The target is a putative 2'-deoxynucleoside 5'-phosphate N-hydrolase 1 from Eumetazoa. Its binding site is formed by helices, loops and a short stretch of strand, and mixes hydrophobic with charged side chains. The starting binder is a 66-residue minibinder with three helices. All structures are computed, and every effect on binding is a judgment drawn from a predicted interface, not a measurement.

Target sequence: MSFKIYFAGSIRGGRQDAALYERIIKQLQQYGHVFTEHVGNPDLEKGEVDTTDKQIHDRDMNWMQESDVLVAECTQPSLGVGYEIGQAFALNKKILCLFRPDSGKSLSAMIRGAENGTSFVVKDYKEGDIPDLLKNFFSNL

Starting binder sequence: NLSDKEVEALLNDMVDADKEAEEAQQDGDRKAQKKAESRFKSAKSKLKKAARNGSKKAALYLFLFR

This is the structural model for those sequences.
Amino acid sequence: MSFKIYFAGSIRGGRQDAALYERIIKQLQQYGHVFTEHVGNPDLEKGEVDTTDKQIHDRDMNWMQESDVLVAECTQPSLGVGYEIGQAFALNKKILCLFRPDSGKSLSAMIRGAENGTSFVVKDYKEGDIPDLLKNFFSNL
Amino acid sequence: NLSDKEVEALLNDMVDADKEAEEAQQDGDRKAQKKAESRFKSAKSKLKKAARNGSKKAALYLFLFR
């Protein structure tokens, strides 16, 4: 079974978040194609030409349109991640939002309150929970 | 070609510079802000080069930093 997976997460919190997201994405790859694979295409990156805000937005929204599911790590506050979740919701995508309660942060009511147990799932997690959380989520798609 | 650890260090440089630029802007320190922005651009340019040279880690960081 192979899904098209859009991952959203902000690494403006630094290297620790980036490493965590790499590990989550690697596990997501067991369930399907994660769109981040295309960012490293040498031919697209050679000219450094596709870095305008419009180009980034349009590329990512095209990937969002093609996706079956959004998986968002929501611990680091981010307007971009919030926008991506909102777009996925409007497009009727299946959504898994992951939040680390031990971070000392709180998750916006706009995200936590959208939880419905089926198409919009919000899970508080520690990293060790991820394998089972993903298994349960993808099993019920 | 940069190692994964060197790529991780570039991400940290980019994140630190972004934070320094924000702080300098809030403080009204235009010299510090421009210095931090230059550091950010330099780190990002090096990440782009690493991605072009085949670093999947650098490509992912550029995607996630958007």
């Amino acid at each position: 079974m192979s899904f098209k997976i859009y991952f959203a997460g902000s690494i403006r919190g630094g290297r620790q978040d980036a490493a965590l997201y790499e590990r989550i994405i690697k596990q997501l790859q067991q369930y399907g194609h994660v769109f981040t694979e295309h960012v490293g295409n040498p031919d697209l990156e050679k000219g450094e030409v596709d870095t305008t805000d419009k180009q980034i937005h349009d590329r990512d929204m095209n990937w969002m349109q093609e996706s079956d599911v959004l998986v968002a790590e929501c611990t680091q506050p981010s307007l971009g991640v919030g926008y991506e979740i909102g777009q996925a919701f409007a497009l009727n995508k299946k959504i898994l939002c992951l939040f680390r309660p031990d971070s000392g942060k709180s998750l916006s009511a706009m995200i936590r309150g959208a939880e419905n147990g089926t198409s919009f799932v919000v899970k508080d997690y520690k990293e060790g929970d991820i394998p089972d959380l993903l298994k349960n989520f993808f099993s019920n798609l | 070609n940069l190692s994964d650890k060197e790529v991780e260090a570039l991400l940290n440089d980019m994140v630190d510079a972004d934070k320094e630029a924000e702080e300098a802007q809030q403080d009204g320190d235009r010299k510090a802000q421009k210095k931090a922005e230059s550091r950010f651009k330099s780190a990002k340019s090096k990440l782009k080069k690493a991605a072009r040279n085949g670093s999947k880690k650098a490509a992912l960081y550029l995607f996630l930093f958007r």

Initially, the binder's first helix lies along target Ile11, Arg12, Gly14 and Arg15. From its third helix, Leu60, Tyr61, Phe63 and Leu64 cover a largely hydrophobic surface, while its terminal Arg66 reaches target Asp60 and Glu84. Substitutions always refer to the binder, and each variant is built on the working design, the best one so far.

## Variant 1

For K48E, R52Y and L64E, the predicted result is a regression from the starting design. No reliable pose emerges, so the new contacts are unknown. Previously, binder Lys48 had no stable partner, Arg52 touched target Glu45, and Leu64 nestled against target Phe7, Ile11 and Tyr21. Burying a carboxylate in that hydrophobic patch is a plausible cause, although the substitutions are not separated. The starting design is retained.

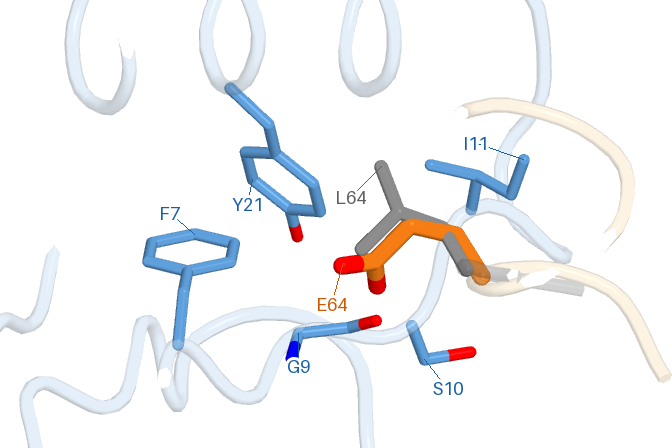
L64E, laid onto the earlier pose, is shown with the old side chain in gray, the new one in orange, and target Phe7, Ile11 and Tyr21 among the residues in blue. Throughout, dashed lines are the polar contacts of just the one model drawn; the description keeps to bonds found in a majority of the models.

## Variant 2

Consider S3T, E8R and A59G, which together leave predicted binding about the same. Binder position 8 exchanges a salt bridge with target Arg15 for one with target Glu22, and binder Asn12 loses its hydrogen bond to the Arg15 backbone. Gly59 only grazes target Val39 and Gly40, while position 3 stays out of contact. One ion pair may compensate for the other. None of these substitutions is kept.

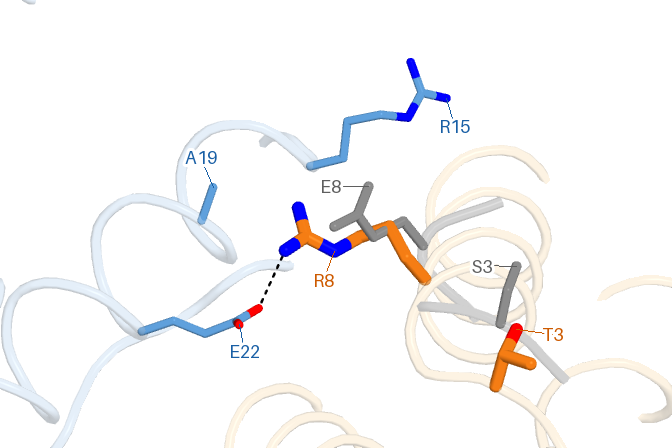
E8R and S3T are shown with target Arg15, Ala19 and Glu22.

## Variant 3

F65W appears to help binding in the model. Like the phenylalanine, binder Trp65 rests against target Ile11 and Arg12, although a backbone hydrogen bond to Arg12 is no longer seen. The larger indole may cover the isoleucine and the arginine side chain more fully. F65W enters the working design.

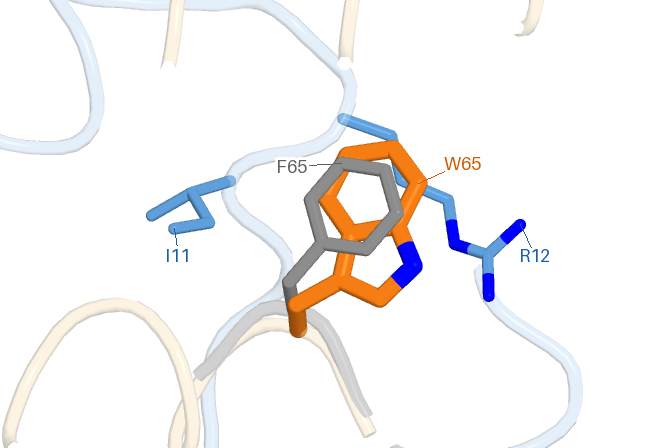
F65W is shown with target Ile11 and Arg12.

## Variant 4

With E8D, the prediction is essentially no change from the working design. Binder Glu8 touches target Arg15 in the current model, and the shorter aspartate adds a salt bridge to it. Meanwhile, binder Val15 loses contact with target Arg12, and binder Tyr61 loses its hydrogen bond to target Glu22. These changes may cancel, and Glu8 stays.

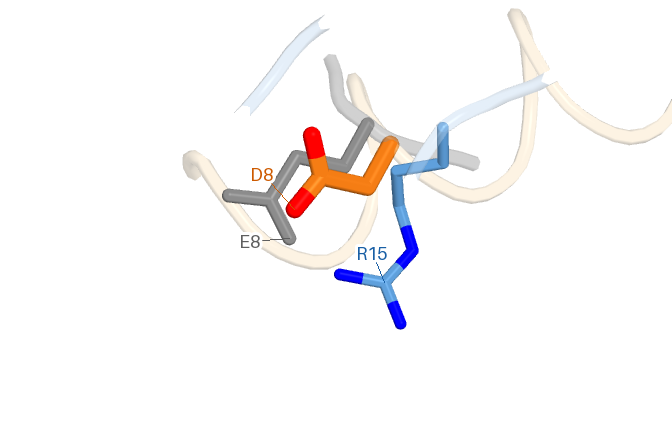
E8D is shown with target Arg15.

## Variant 5

Next come V15L, A51H and W65Q, which are predicted to hurt binding. Binder Gln65 only brushes target Ile11, where tryptophan lay against both Ile11 and Arg12. Leu15 keeps target Gly14 but loses Arg12, and His51 makes marginal new contact with target Val39 and Gly40. The binder's Glu22 gains a salt bridge to target Arg12 and its Leu64 reaches target Gly9, but the Tyr61 hydrogen bond disappears. Loss of the aromatic ring at position 65 is a likely contributor, though it is not isolated. The set is discarded.

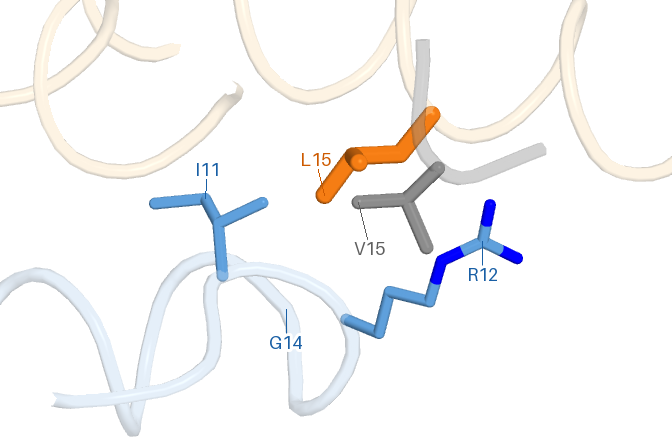
V15L is shown with target Ile11, Arg12 and Gly14.

## Variant 6

Y61E seems to weaken predicted binding. Binder Tyr61 contacts target Ile11 and Ala18 and hydrogen-bonds to target Glu22. Glutamate keeps only the Ile11 contact and brings a negative charge close to Glu22. Binder Glu8 and Val15 also lose their contacts with target Arg15 and Arg12, respectively. Repulsion, together with reduced nonpolar cover, probably accounts for the decline. Tyr61 is retained.

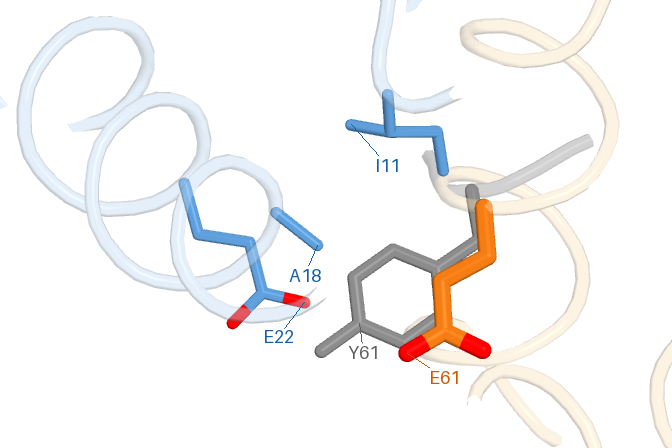
Y61E is shown with target Ile11, Ala18 and Glu22.

## Variant 7

For V15W, the modelled outcome is level with the working design. Binder Val15 touches target Arg12 and Gly14, whereas tryptophan spans Gly14, Arg15 and Ala18 and hydrogen-bonds to the Ile11 backbone. Binder Asp16 gains a salt bridge to target Arg15, Tyr61 leans on target Glu22, and the Arg66 backbone bonds to target Arg12, while binder Glu8 leaves Arg15. The richer contacts do not explain the flat result. Val15 stays.

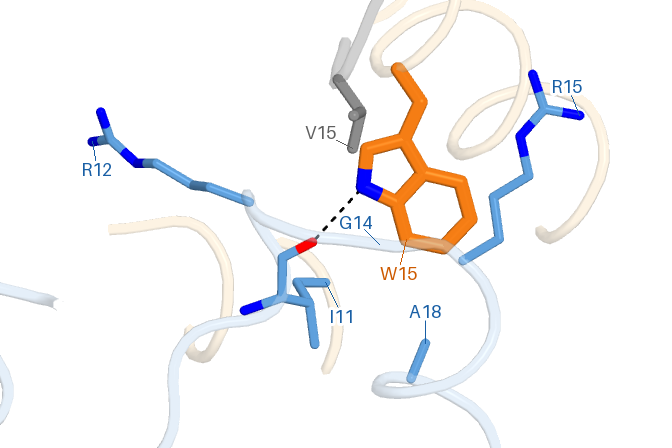
V15W is shown with target Ile11, Arg12, Gly14, Arg15 and Ala18.

## Variant 8

Consider A59S, which is not expected to change binding. Binder Ala59 grazes target Glu37 in the current model, and serine makes similarly faint contact with target Val39. The hydroxyl finds no hydrogen-bond partner on the target, consistent with a peripheral position. The substitution is dropped.

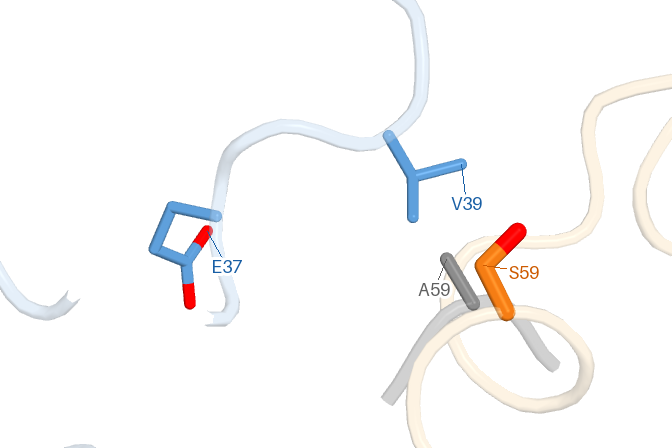
A59S is shown with target Glu37 and Val39.

## Variant 9

A59M seems not to matter for predicted binding. The longer side chain replaces the faint contact with target Glu37 by settling against target Val39 and Gly40, while binder Val15 loses target Arg12. Covering this loop evidently offers little, perhaps because it lies at the rim of the site. Ala59 remains.

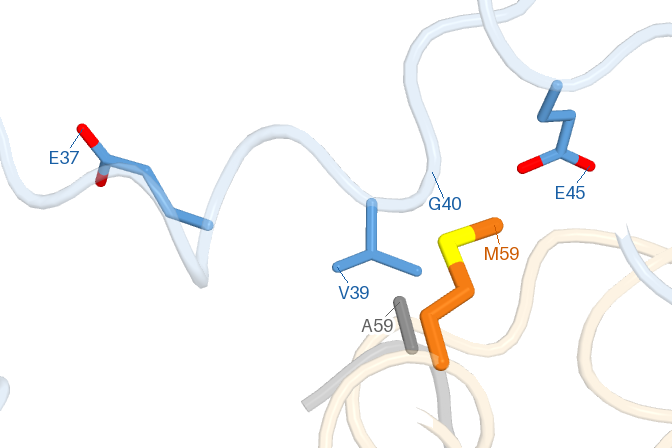
A59M is shown with target Glu37, Val39, Gly40 and Glu45.

## Variant 10

With G54R, K57L and Y61I, the computed result is about equal to the working design, although the pose shifts. Binder Leu57 trades the lysine's salt bridge to target Glu22 for nonpolar contact with Ala18 and Glu22. Ile61 keeps target Ala18 but loses Ile11 and the hydrogen bond, and position 54 remains out of contact. Binder Leu60 gains target Tyr21, while binder Asp4 approaches the like-charged Glu22. Hydrophobic contact may therefore be able to replace the polar links here. The working design is unchanged.

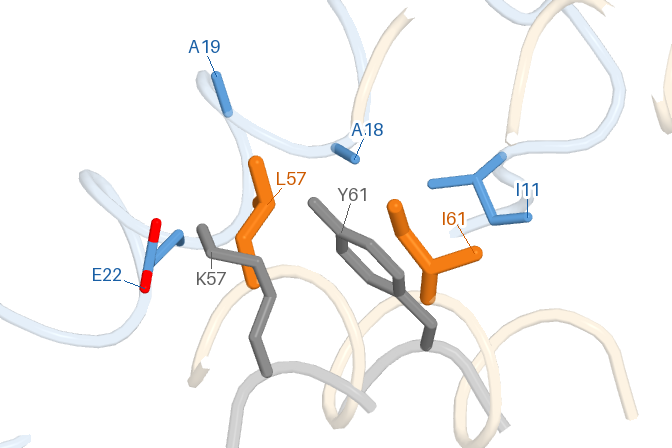
Y61I and K57L are shown with target Ile11, Ala18, Ala19 and Glu22.

## Variant 11

F40L appears to improve predicted binding. Binder position 40, in the second helix, has no persistent target contact as either phenylalanine or leucine. The only gain is between binder Arg52 and target Gly47. An adjustment within the helical bundle is conceivable, but the contacts do not establish a cause. F40L is carried forward.

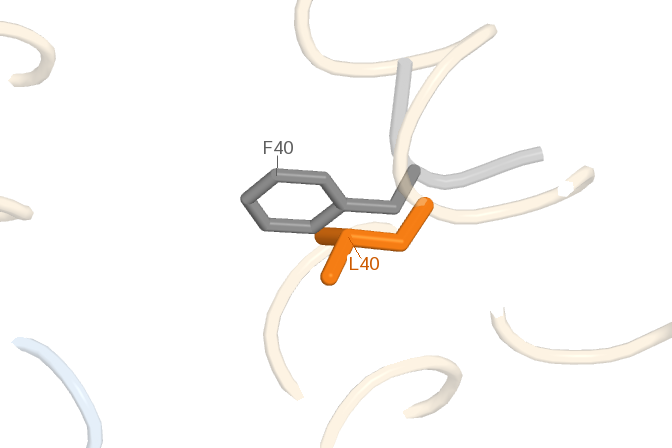
F40L is shown with no target residue near enough to be drawn.

## Variant 12

Next are E8Q, R52D and Y61F, which are predicted to hurt binding severely. The model cannot place this binder with confidence. The substitutions remove the charge of binder Glu8 beside target Arg15, reverse that of Arg52 beside target Gly47, and delete the Tyr61 hydroxyl that bonds to target Glu22. That bond was lost without penalty in variants 4 and 10, so it seems an insufficient explanation. Both variants that replace Arg52 lack a reliable pose, but neither isolates it. The set is discarded.

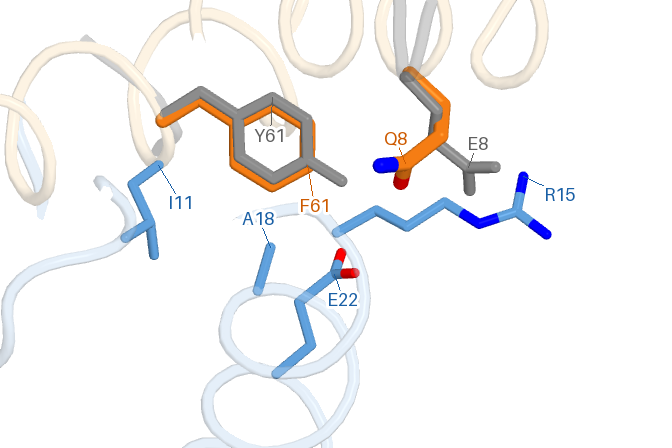
Y61F and E8Q are shown with target Ile11, Arg15, Ala18 and Glu22.

## Variant 13

A59G seems to make no difference to modelled binding. Binder Ala59 now touches target His38, whereas glycine has no lasting contact, and binder Arg52 also leaves target Gly47. Neither contact appears important, which further weakens the Gly47 contact as an explanation for F40L. Ala59 is kept.

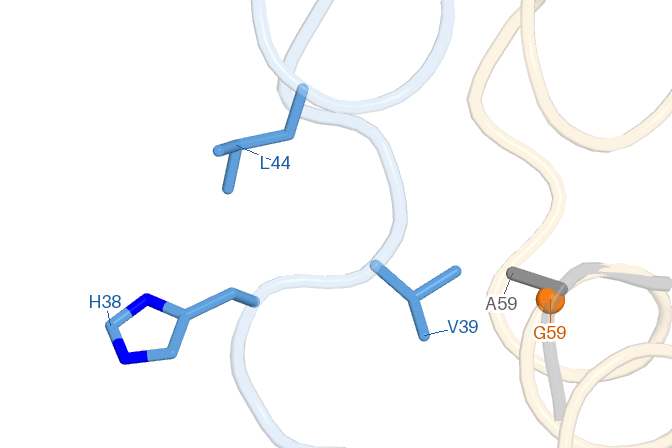
A59G is shown with target His38, Val39 and Leu44.

## Variant 14

For E8Y, N12D and R66K, the prediction is a large improvement on the working design. Binder Tyr8 keeps the contact with target Arg15, and Asp12 turns the asparagine's simple contact with that arginine into a salt bridge.

Binder Lys66 preserves the salt bridges to target Asp60 and Glu84 without the arginine's proximity to the like-charged Arg59. It gives up a hydrogen bond to target Tyr6 and contact with Ile56, but meets Ser10 and bonds through its backbone to Ser78. Binder Leu64 gains a main-chain hydrogen bond with target Ile11, and Tyr61 settles against target Glu22. A bond from the Trp65 backbone to target Arg12, present in the latest working model, is lost. Better charge matching at both sites is a reasonable inference, but no single substitution can be credited. All three are adopted.

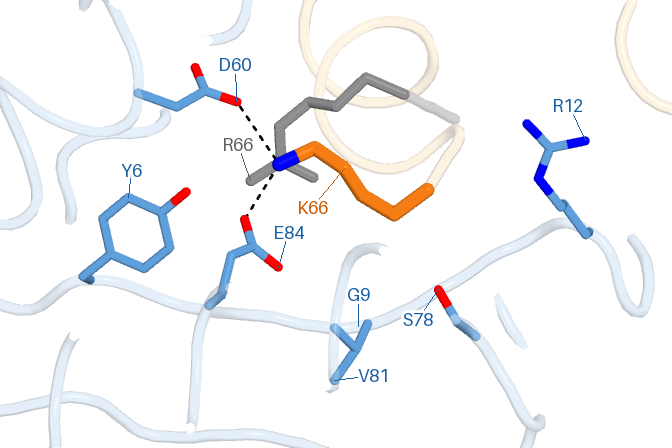
R66K is shown with target Tyr6, Gly9, Arg12, Asp60, Ser78, Val81 and Glu84.

## Variant 15

Consider A59G in this new background, where it leaves predicted binding about the same. Binder Ala59 touches target Val39, and glycine has no regular partner. The methyl group again appears dispensable, but with no gain the substitution is not adopted.

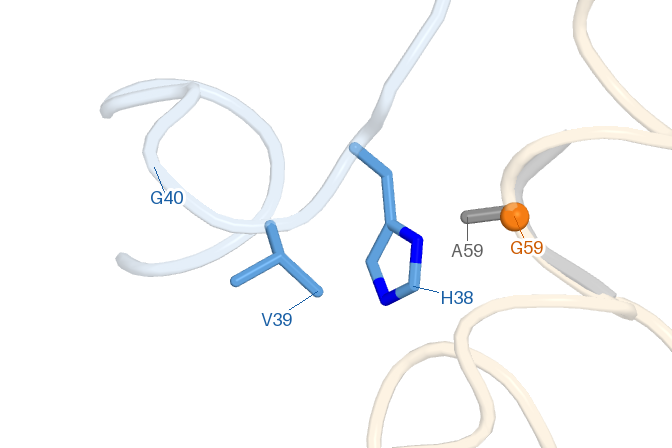
A59G is shown with target His38, Val39 and Gly40.

## Variant 16

Q25R seems not to affect computed binding. Binder position 25, in the first helix, makes no sustained target contact before or after, so the added charge presumably has nothing to engage. Gln25 stays.

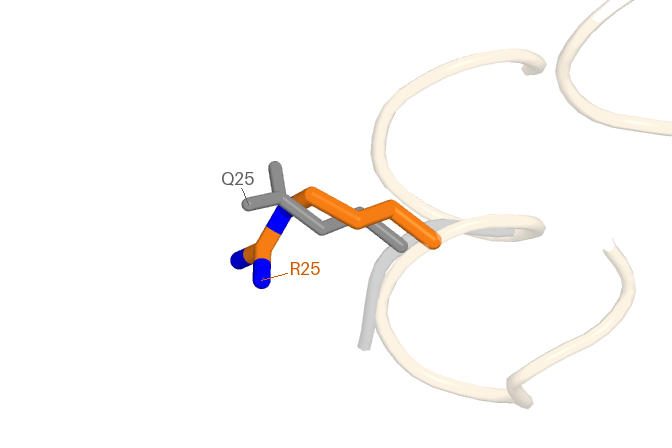
Q25R is shown with no target residue near enough to be drawn.

## Final design and target preferences

The best design overall is variant 14, which carries E8Y, N12D, F40L, F65W and R66K. Its interface is confidently modelled, and it is predicted to bind far better than the starting design.

Final binder sequence: NLSDKEVYALLDDMVDADKEAEEAQQDGDRKAQKKAESRLKSAKSKLKKAARNGSKKAALYLFLWK

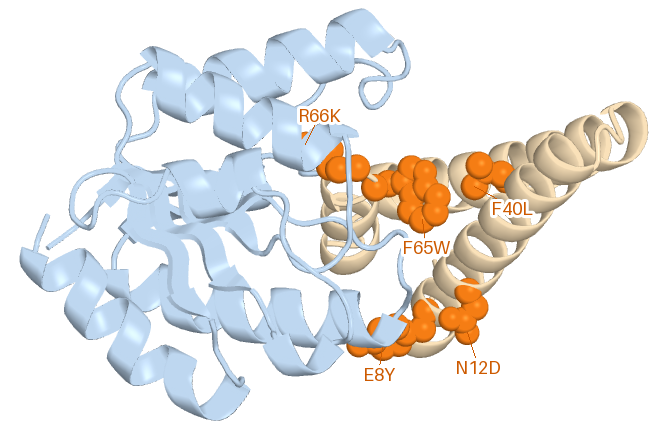
The final complex is shown with the target in pale blue, the binder in pale orange, and side chains that differ from the start as orange spheres.

The predictions favor a hydrophobic center with matched charges around it. Binder Leu11, Tyr61, Leu64 and Trp65 surround target Ile11, and Leu64 also meets Phe7 and Tyr21. Tryptophan is preferred to phenylalanine at position 65. Binder Leu60 and Phe63 extend this surface over target Ile25, Thr36 and Trp63, although neither is varied.

Around this center, the best model pairs binder Asp12 and Asp18 with target Arg15 and Arg12, binder Lys57 with target Glu22, and binder Lys66 with target Asp60 and Glu84. The benefit of Asp12 and Lys66 is seen only together with Tyr8. Positions 8, 15 and 59 tolerate varied side chains, and extra contacts there do not by themselves improve the prediction. Leucine is favored over phenylalanine at position 40, away from the interface.

The clearest thing to avoid is an acidic residue at position 61, beside target Glu22. On weaker evidence from combined substitutions, the predictions also discourage a charge at position 64, a smaller polar side chain at position 65, and replacement of Arg52.